A tryptophan in a loop, just ahead of the Cys-Gln-Pro-Cys motif, is the landmark of this site. The target is a thiol-disulfide isomerase/thioredoxin from an unclassified Flavobacterium, and the binder is a helical minibinder of 93 residues.

Target sequence: MVSLKESLGKVTLIDFWASWCQPCRVANPKLVALYNEFHGKGFNIISVSLDTDASKWKNAITKDKLTWTQVSNLKEMEDPIAVQYGIELIPTTFLLDSSGRIVGIDLPHEEMKAKIKALLELK

Starting binder: SDWDEFEKIMAELAAYAKGLSPKARKRMEKFLKKARKILSKVDIDEMSAEELKEFRERFAEALPPDDDEDDPIEDARRMFDFFLKAIIRRREQ

In silico complex, binder last:
């Protein structure tokens, strides 16, 4: 079982995507905006790619300006992290609190933003 | 349902297609129309893993290849294939 514990922030978004996932690519600019707004306040994003081709994965990271933690075992749905989270579709997101508990799944953008703000304020 | 998720995938790809060149958008719309037609002829929610494996191959063969100019159709094929594989795995459990 692969642990993302060392990459957790006070609030963490786990983002499952792939370079070939067109809706994921459309959503990526909104993730960049969330990261830019909240990262300095303790918000992290960990993107797990279900790519099998490292070049396509890395090119998409560069093109979409995904500057946060990027991981992939290059095994598509066999990726141990994807298996752990039961991924059947992408994009899929999990919002985690500081202890790593899931507090939101596939939240619409405005709802996710509001929840991130609220969780960052709970100290 | 798994059919509802295919409808969502098709809707997302149709929305994505609005940002493509007119030529690429027309190709994507034609592709999605074909995919919907094939998917509507089966009861995806009631098929066994074995039936889905056979369907997956027929589905891939029936869809248009990306032989003209753009990656969007090949990426769209991969999205459908990914979800079919996920359903098959679930039903083998």
């Amino acid at each position: 079982m692969v642990s993302l514990k060392e990459s957790l922030g006070k609030v963490t978004l786990i983002d499952f995507w792939a370079s070939w996932c067109q809706p994921c690519r459309v959503a990526n600019p909104k993730l960049v905006a969330l990261y830019n707004e909240f990262h300095g306040k303790g918000f992290n994003i960990i993107s797990v790619s279900l790519d099998t081709d490292a070049s396509k994965w890395k090119n998409a990271i560069t093109k979409d300006k995904l500057t946060w933690t990027q991981v992939s075992n290059l095994k598509e749905m066999e990726d141990p992290i994807a298996v752990q989270y039961g991924i059947e579709l992408i994009p899929t997101t999990f919002l985690l609190d500081s202890s790593g508990r899931i507090v939101g799944i596939d939240l619409p953008h405005e709802e996710m933003k509001a929840k991130i703000k609220a969780l960052l304020e709970l100290k | 349902s798994d059919w509802d998720e295919f409808e969502k995938i098709m809707a997302e790809l149709a929305a994505y297609a609005k940002g493509l060149s007119p030529k690429a958008r027309k190709r994507m719309e034609k592709f999605l129309k074909k995919a919907r037609k094939i998917l509507s002829k089966v009861d995806i929610d009631e098929m066994s893993a074995e039936e889905l494996k056979e369907f997956r191959e027929r589905f891939a063969e029936a869809l248009p290849p990306d032989d003209d100019e753009d990656d969007p159709i090949e990426d769209a094929r991969r999205m459908f294939d990914f979800f079919l594989k996920a359903i098959i795995r679930r039903r083998e459990q």

The structures and binding effects described here are all model predictions, and experiments might show something different.

Binder helix 4 crosses target W20 and C21 and the loops carrying target E76, M77, E78, E88 and L89. Binder helix 1 lies against target L89 and the helical residues Q22, P23 and V26. Each mutant is built on, and compared with, the template, meaning the best design so far. Mutations always refer to the binder.

## Mutant 1: positions 13, 78 and 86

L13->I/R78->E/A86->R ranks worse than the starting design. In helix 1, isoleucine only grazes target Q22, where leucine packs against it. In helix 4, the new glutamate stays on target W20, hydrogen bonds to it and pairs with target K56. The arginine at 86 adds a salt bridge and a backbone hydrogen bond to target E88, and reaches target L89.

However, binder R89 and R90 lose their salt bridges to target E78 and E88, and binder E5 leaves target L89. The new interactions seem to come at the expense of existing ones.

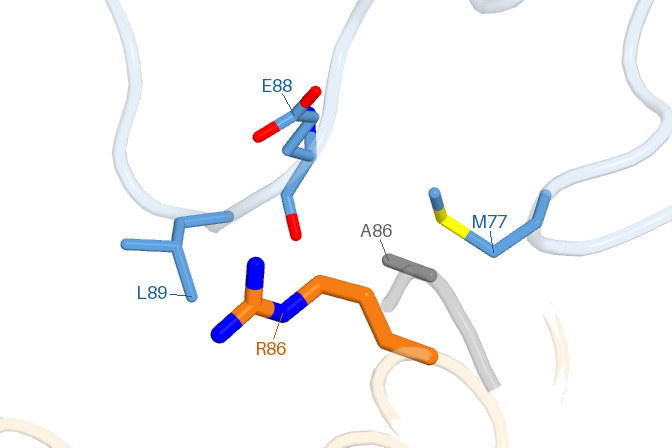
A86->R near target M77, E88 and L89, with the old side chain in gray, the new one in orange and target residues in blue. Throughout, dashed lines are the polar contacts of just the one model drawn; the description keeps to bonds found in a majority of the models.

## Mutant 2: positions 78 and 90

Predicted affinity decreases with R78->V/R90->Y, both in helix 4. Valine still rests on target W20, but tyrosine hardly reaches target E88 and cannot replace the arginine's salt bridge. Binder D75, F82 and A86 also lose contact with target Q22, L89 and E88, respectively. Removing two positive charges beside acidic loops is a plausible cause.

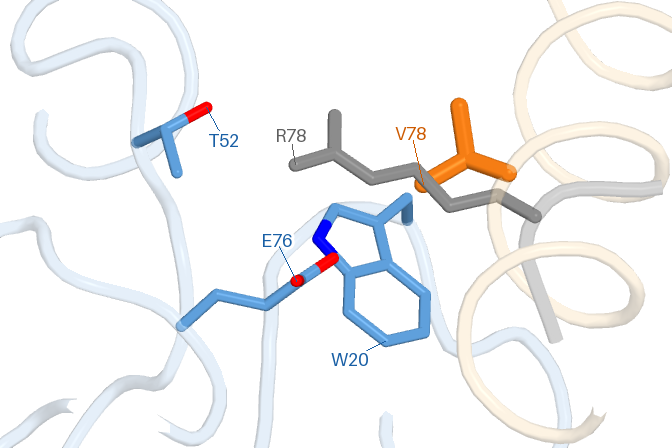
R78->V with target W20, T52 and E76.

## Mutant 3: positions 16 and 78

Y16->L/R78->F is expected to reduce affinity. The partners stay the same: leucine in helix 1 meets target Q22 and V26, and phenylalanine in helix 4 meets target W20. Binder D81, though, now sits close to the like-charged target E76. That repulsion, with no arginine at 78 to offset it, may contribute, as may the loss of a broad ring at 16.

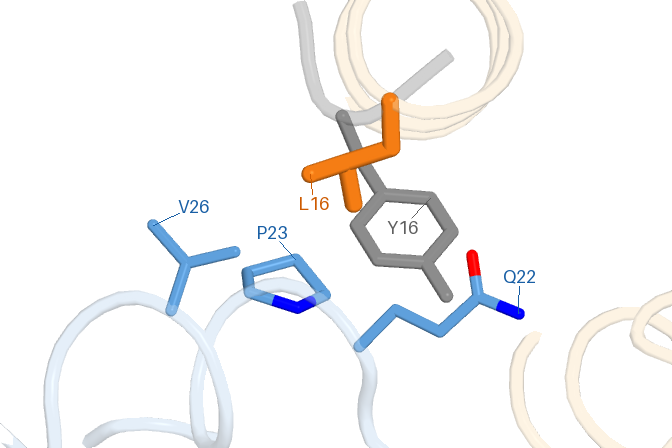
Y16->L with target Q22, P23 and V26.

## Mutant 4: positions 89 and 90

The predicted effect of R89->N/R90->S is negative. In the template, binder R89 lies along target M77 and pairs with target E78, while binder R90 pairs with target E88. The short, neutral replacements only brush M77 and E88, and both salt bridges vanish. This end of helix 4 appears to need reach and positive charge.

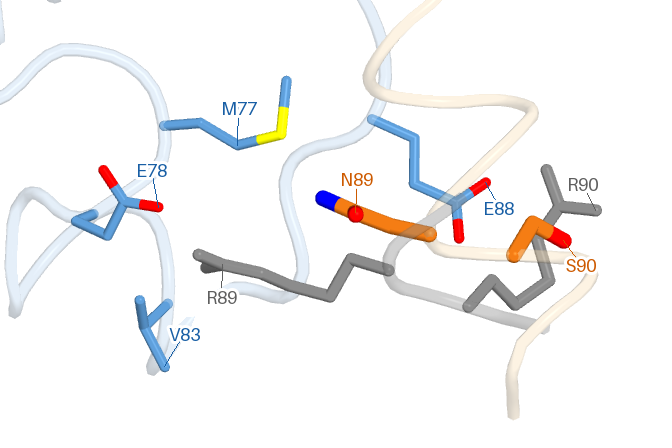
R89->N/R90->S with target M77, E78, V83 and E88.

## Mutant 5: positions 78 and 83

R78->N/F83->G is predicted to be damaging. Asparagine keeps the contact with target W20, but binder D81 again approaches target E76. Glycine gives up the phenylalanine's packing on target L89 and is also a poor helix former, which could unsettle helix 4. Binder R90 gains packing on target E88, but helix 1 loosens, with binder E5, L13 and Y16 losing target L89, Q22 and V26, respectively.

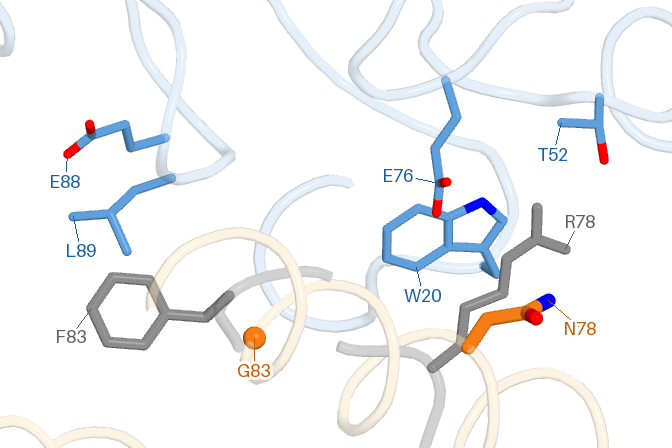
R78->N/F83->G with target W20, T52, E76, E88 and L89.

## Mutant 6: position 85

K85->R ranks better and becomes the template. Like lysine, this helix 4 arginine pairs with target E76 and lies against target M77. The new interaction comes from a neighbor, binder R78, which now also forms a salt bridge with target E76. The broader guanidinium group probably fits this acidic loop better and may help position R78.

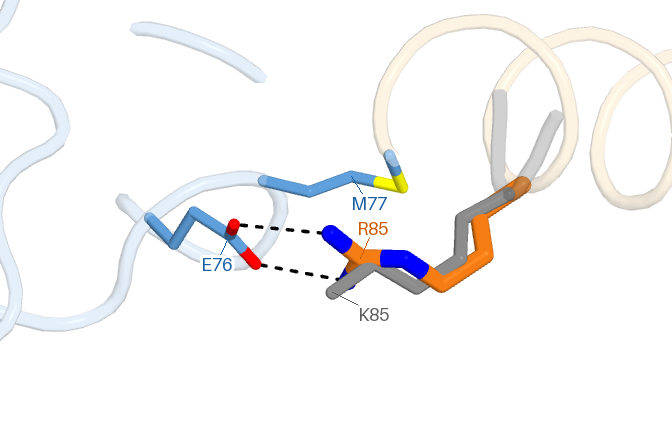
K85->R with target E76 and M77.

## Mutant 7: positions 5 and 13

Predicted affinity increases with E5->K/L13->E, and both helix 1 mutations are carried forward. Lysine packs on target L89 as glutamate does, and its charge should better suit the adjacent target E88. At 13, glutamate replaces leucine's nonpolar contact with a hydrogen bond to target Q22, a natural match for an amide side chain. Binder M79 also reaches target I90. Either mutation, or both, could account for the gain.

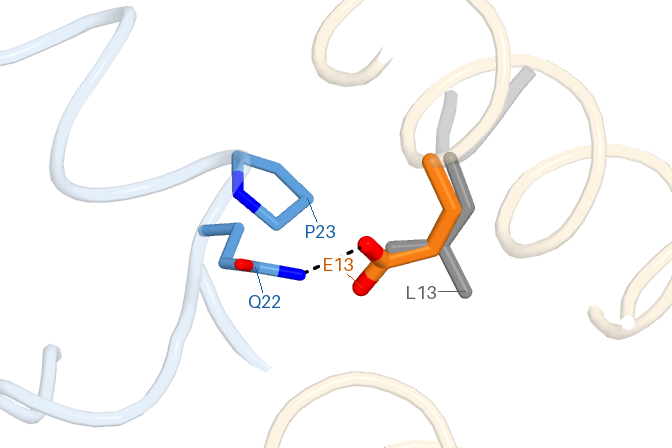
L13->E with target Q22 and P23.

## Mutant 8: positions 16, 72 and 75

Y16->F/P72->L/D75->N is expected to enhance affinity, so the template takes all three. Each position keeps its partners. Binder F16 in helix 1 covers target Q22 and V26. In helix 4, binder L72 retains the backbone hydrogen bond to target Q22, and binder N75 packs on target W20 and Q22.

Elsewhere, binder E13 gains contact with target P23, and binder F82 with target L89. Shedding a hydroxyl and a charge may make this patch easier to bury, and replacing proline may let the helix settle differently, but the contributions cannot be separated.

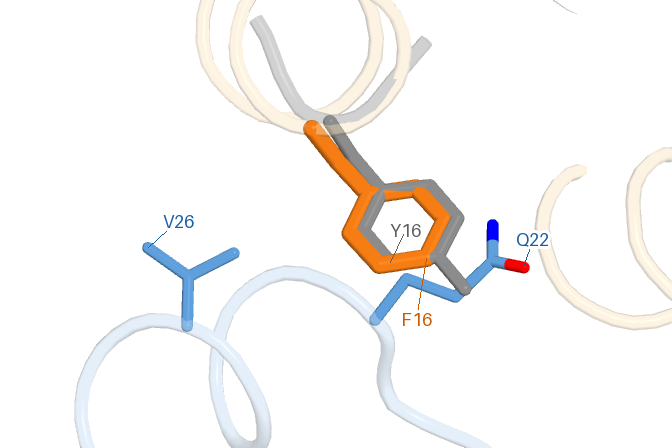
Y16->F with target Q22 and V26.

## Mutant 9: positions 12 and 87

E12->N/I87->F ranks worse. Asparagine in helix 1 keeps the glutamate's contact with target P23. In helix 4, binder I87 has no persistent target contact, and phenylalanine only skims target E88.

Binder K5 and K8 gain salt bridges to target E88 and D106, although binder D2 also comes close to the like-charged E88. Binder L72 loses its hydrogen bond to target Q22, and binder F82 loses target E88. The bulkier ring may be shifting helix 4.

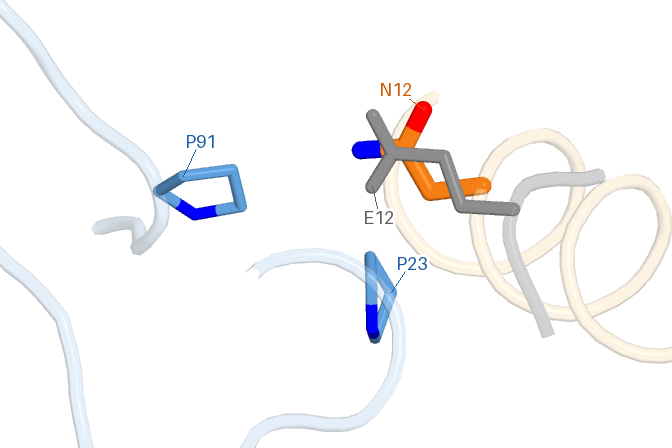
E12->N with target P23 and P91.

## Mutant 10: position 12

On its own, E12->V is predicted to reduce affinity. Valine still touches target P23, but binder F82 and R90 lose their packing on target L89 and E88. The local contacts do not explain this. Possibly a nonpolar, β-branched residue suits this spot in helix 1 poorly.

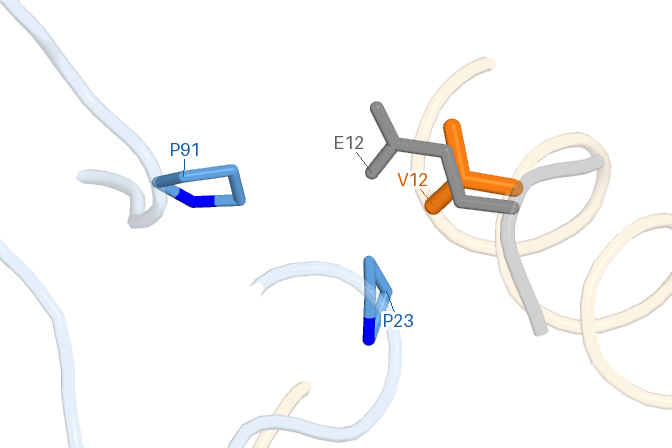
E12->V with target P23 and P91.

## Mutant 11: positions 79 and 83

M79->S/F83->L, in helix 4, is predicted to be tolerated, ranking about level with the template, which is retained. Methionine spans target W20, C21, P23 and I90, whereas serine only grazes W20. Leucine keeps target E88 but lets go of L89, and binder R90 loses its packing on E88.

Helix 1 may compensate, since binder K8 reaches target L89 and binder K5 pairs with target E88, albeit with binder D2 nearby. Even so, the contacts do not readily explain why losing so much packing costs so little.

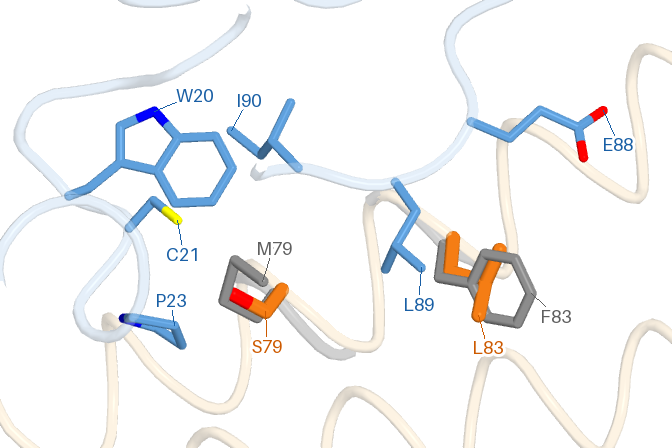
M79->S/F83->L with target W20, C21, P23, E88, L89 and I90.

## Mutant 12: positions 3 and 12

Predicted affinity is essentially unchanged by W3->P/E12->N, and neither helix 1 mutation is kept. Position 3 makes no lasting target contact with either residue, and asparagine at 12 stays on target P23. The charge pairings of binder D2, K5 and K8 seen in mutant 9 recur, but binder L72 and F82 keep their contacts. This points to I87->F as the likelier liability in that mutant.

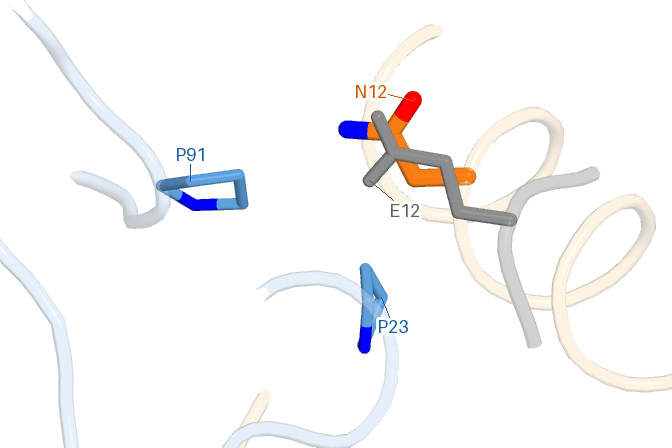
E12->N with target P23 and P91.

## Mutant 13: positions 5 and 13

The predicted effect of K5->V/E13->K, in helix 1, is negative. Valine preserves the contact with target L89. Lysine, however, loses the glutamate's hydrogen bond to target Q22 and sits only loosely against Q22 and P23. Binder L72 and N75 also release target Q22, and binder M79 leaves target I90. A new salt bridge from binder D71 to target K56 is apparently too little to offset this unraveling around Q22.

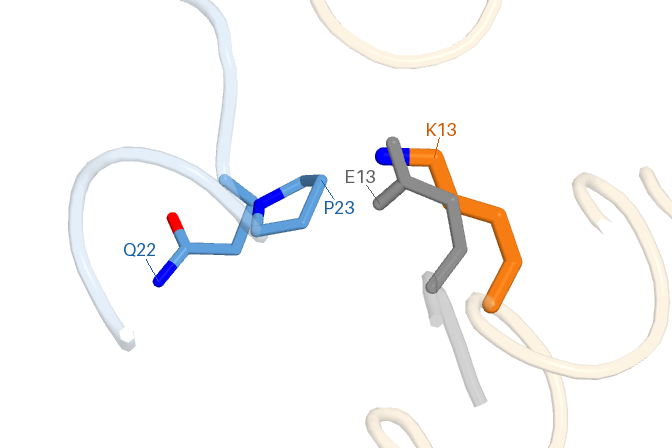
E13->K with target Q22 and P23.

## Mutant 14: positions 5, 16 and 72

K5->E/F16->Q/L72->R ranks far worse. In helix 1, glutamate still meets target L89, and glutamine still meets target Q22 and V26. In helix 4, the arginine at 72 scarcely contacts target Q22, and the backbone hydrogen bond is gone. Binder E13 loses both its hydrogen bond to target Q22 and its packing on P23, while binder I9 comes off target L89. A flexible, polar residue at 16 may support this region less well than a ring, though the two charge changes could also contribute.

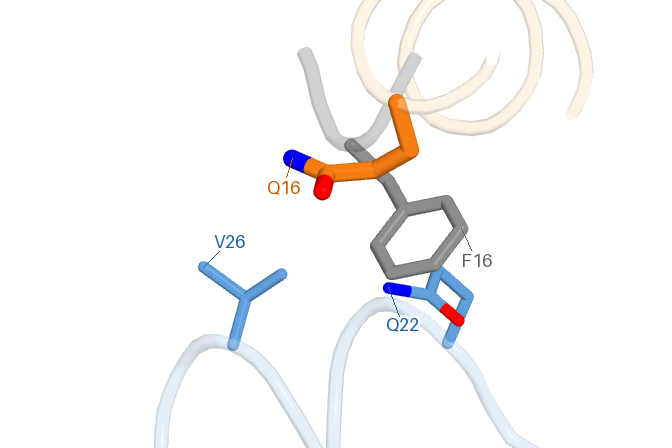
F16->Q with target Q22 and V26.

## Mutant 15: positions 16, 28 and 76

Predicted affinity decreases sharply with F16->Q/M28->Q/A76->V. Glutamine at 16 again stays against target Q22 and V26. Binder M28 in helix 2 and A76 in helix 4 only brush target Q22, and their replacements make no stable target contact. Binder E13 and L72 lose their hydrogen bonds to that residue, and binder N75 no longer packs on it.

F16->Q is common to both large drops, making it the leading suspect, although it is never tested alone.

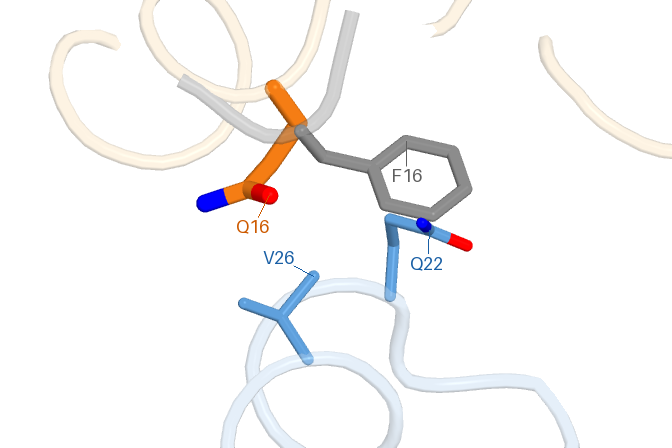
F16->Q with target Q22 and V26.

## Mutant 16: positions 16 and 86

F16->Y/A86->I ranks about the same as the template and is not adopted. Tyrosine in helix 1 covers target Q22 and V26 as phenylalanine does. Isoleucine in helix 4 keeps alanine's contact with target E88 and adds M77. Binder K5 gains a salt bridge to target E88, while binder E13 loses target P23 and binder F82 loses target E88 and L89. The gains and losses seem to cancel, and either ring appears acceptable at 16.

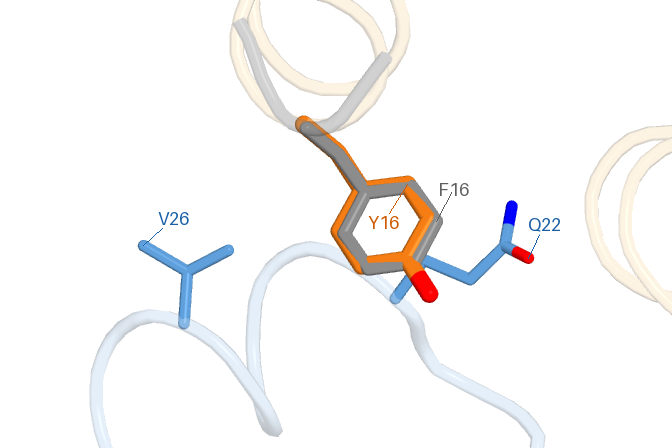
F16->Y with target Q22 and V26.

## The resulting design

The best design overall is mutant 8, which carries E5->K/L13->E/Y16->F/P72->L/D75->N/K85->R. It ranks far better than the start, and its interface is predicted with confidence.

Final binder: SDWDKFEKIMAEEAAFAKGLSPKARKRMEKFLKKARKILSKVDIDEMSAEELKEFRERFAEALPPDDDEDDLIENARRMFDFFLRAIIRRREQ

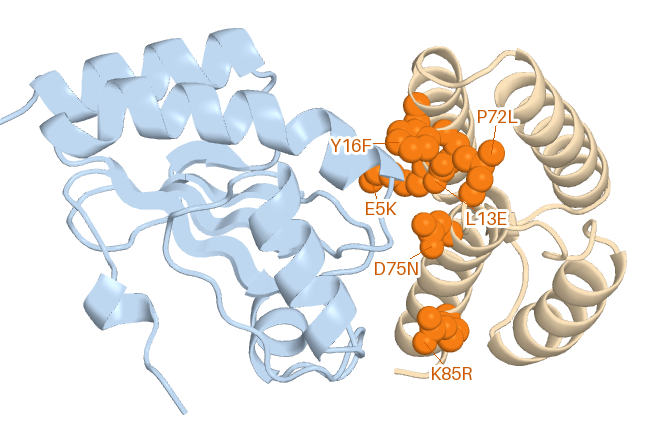
The whole final complex, with the target in pale blue, the binder in pale orange and side chains that differ from the start as orange spheres.

## What this target wants

Around target Q22, the predictions favor an aromatic residue at binder 16, a hydrogen-bonding glutamate at 13, and the backbone hydrogen bond from 72, with leucine there and asparagine at 75. At binder 12, against target P23, glutamate or asparagine fares better than valine.

In the center, binder F82 touches target W20, L50, E76, M77, E88 and L89, although its importance is never tested by mutation. Binder K5, I9 and F83 also cover target L89. Binder M79 packs broadly beside target W20, yet appears replaceable, at least together with F83->L.

Along the acidic loops, the predictions favor arginines: binder 78 and 85 for target E76, binder 89 for target E78, and binder 90 for target E88. Every mutant that replaces the arginine at 78, 89 or 90 ranks worse, though always with another mutation present.

On the same qualified evidence, the predictions disfavor glutamine or leucine at binder 16, lysine at 13, glycine at 83 and phenylalanine at 87. New salt bridges bring no predicted benefit when the hydrogen bonds to target Q22 are lost along the way.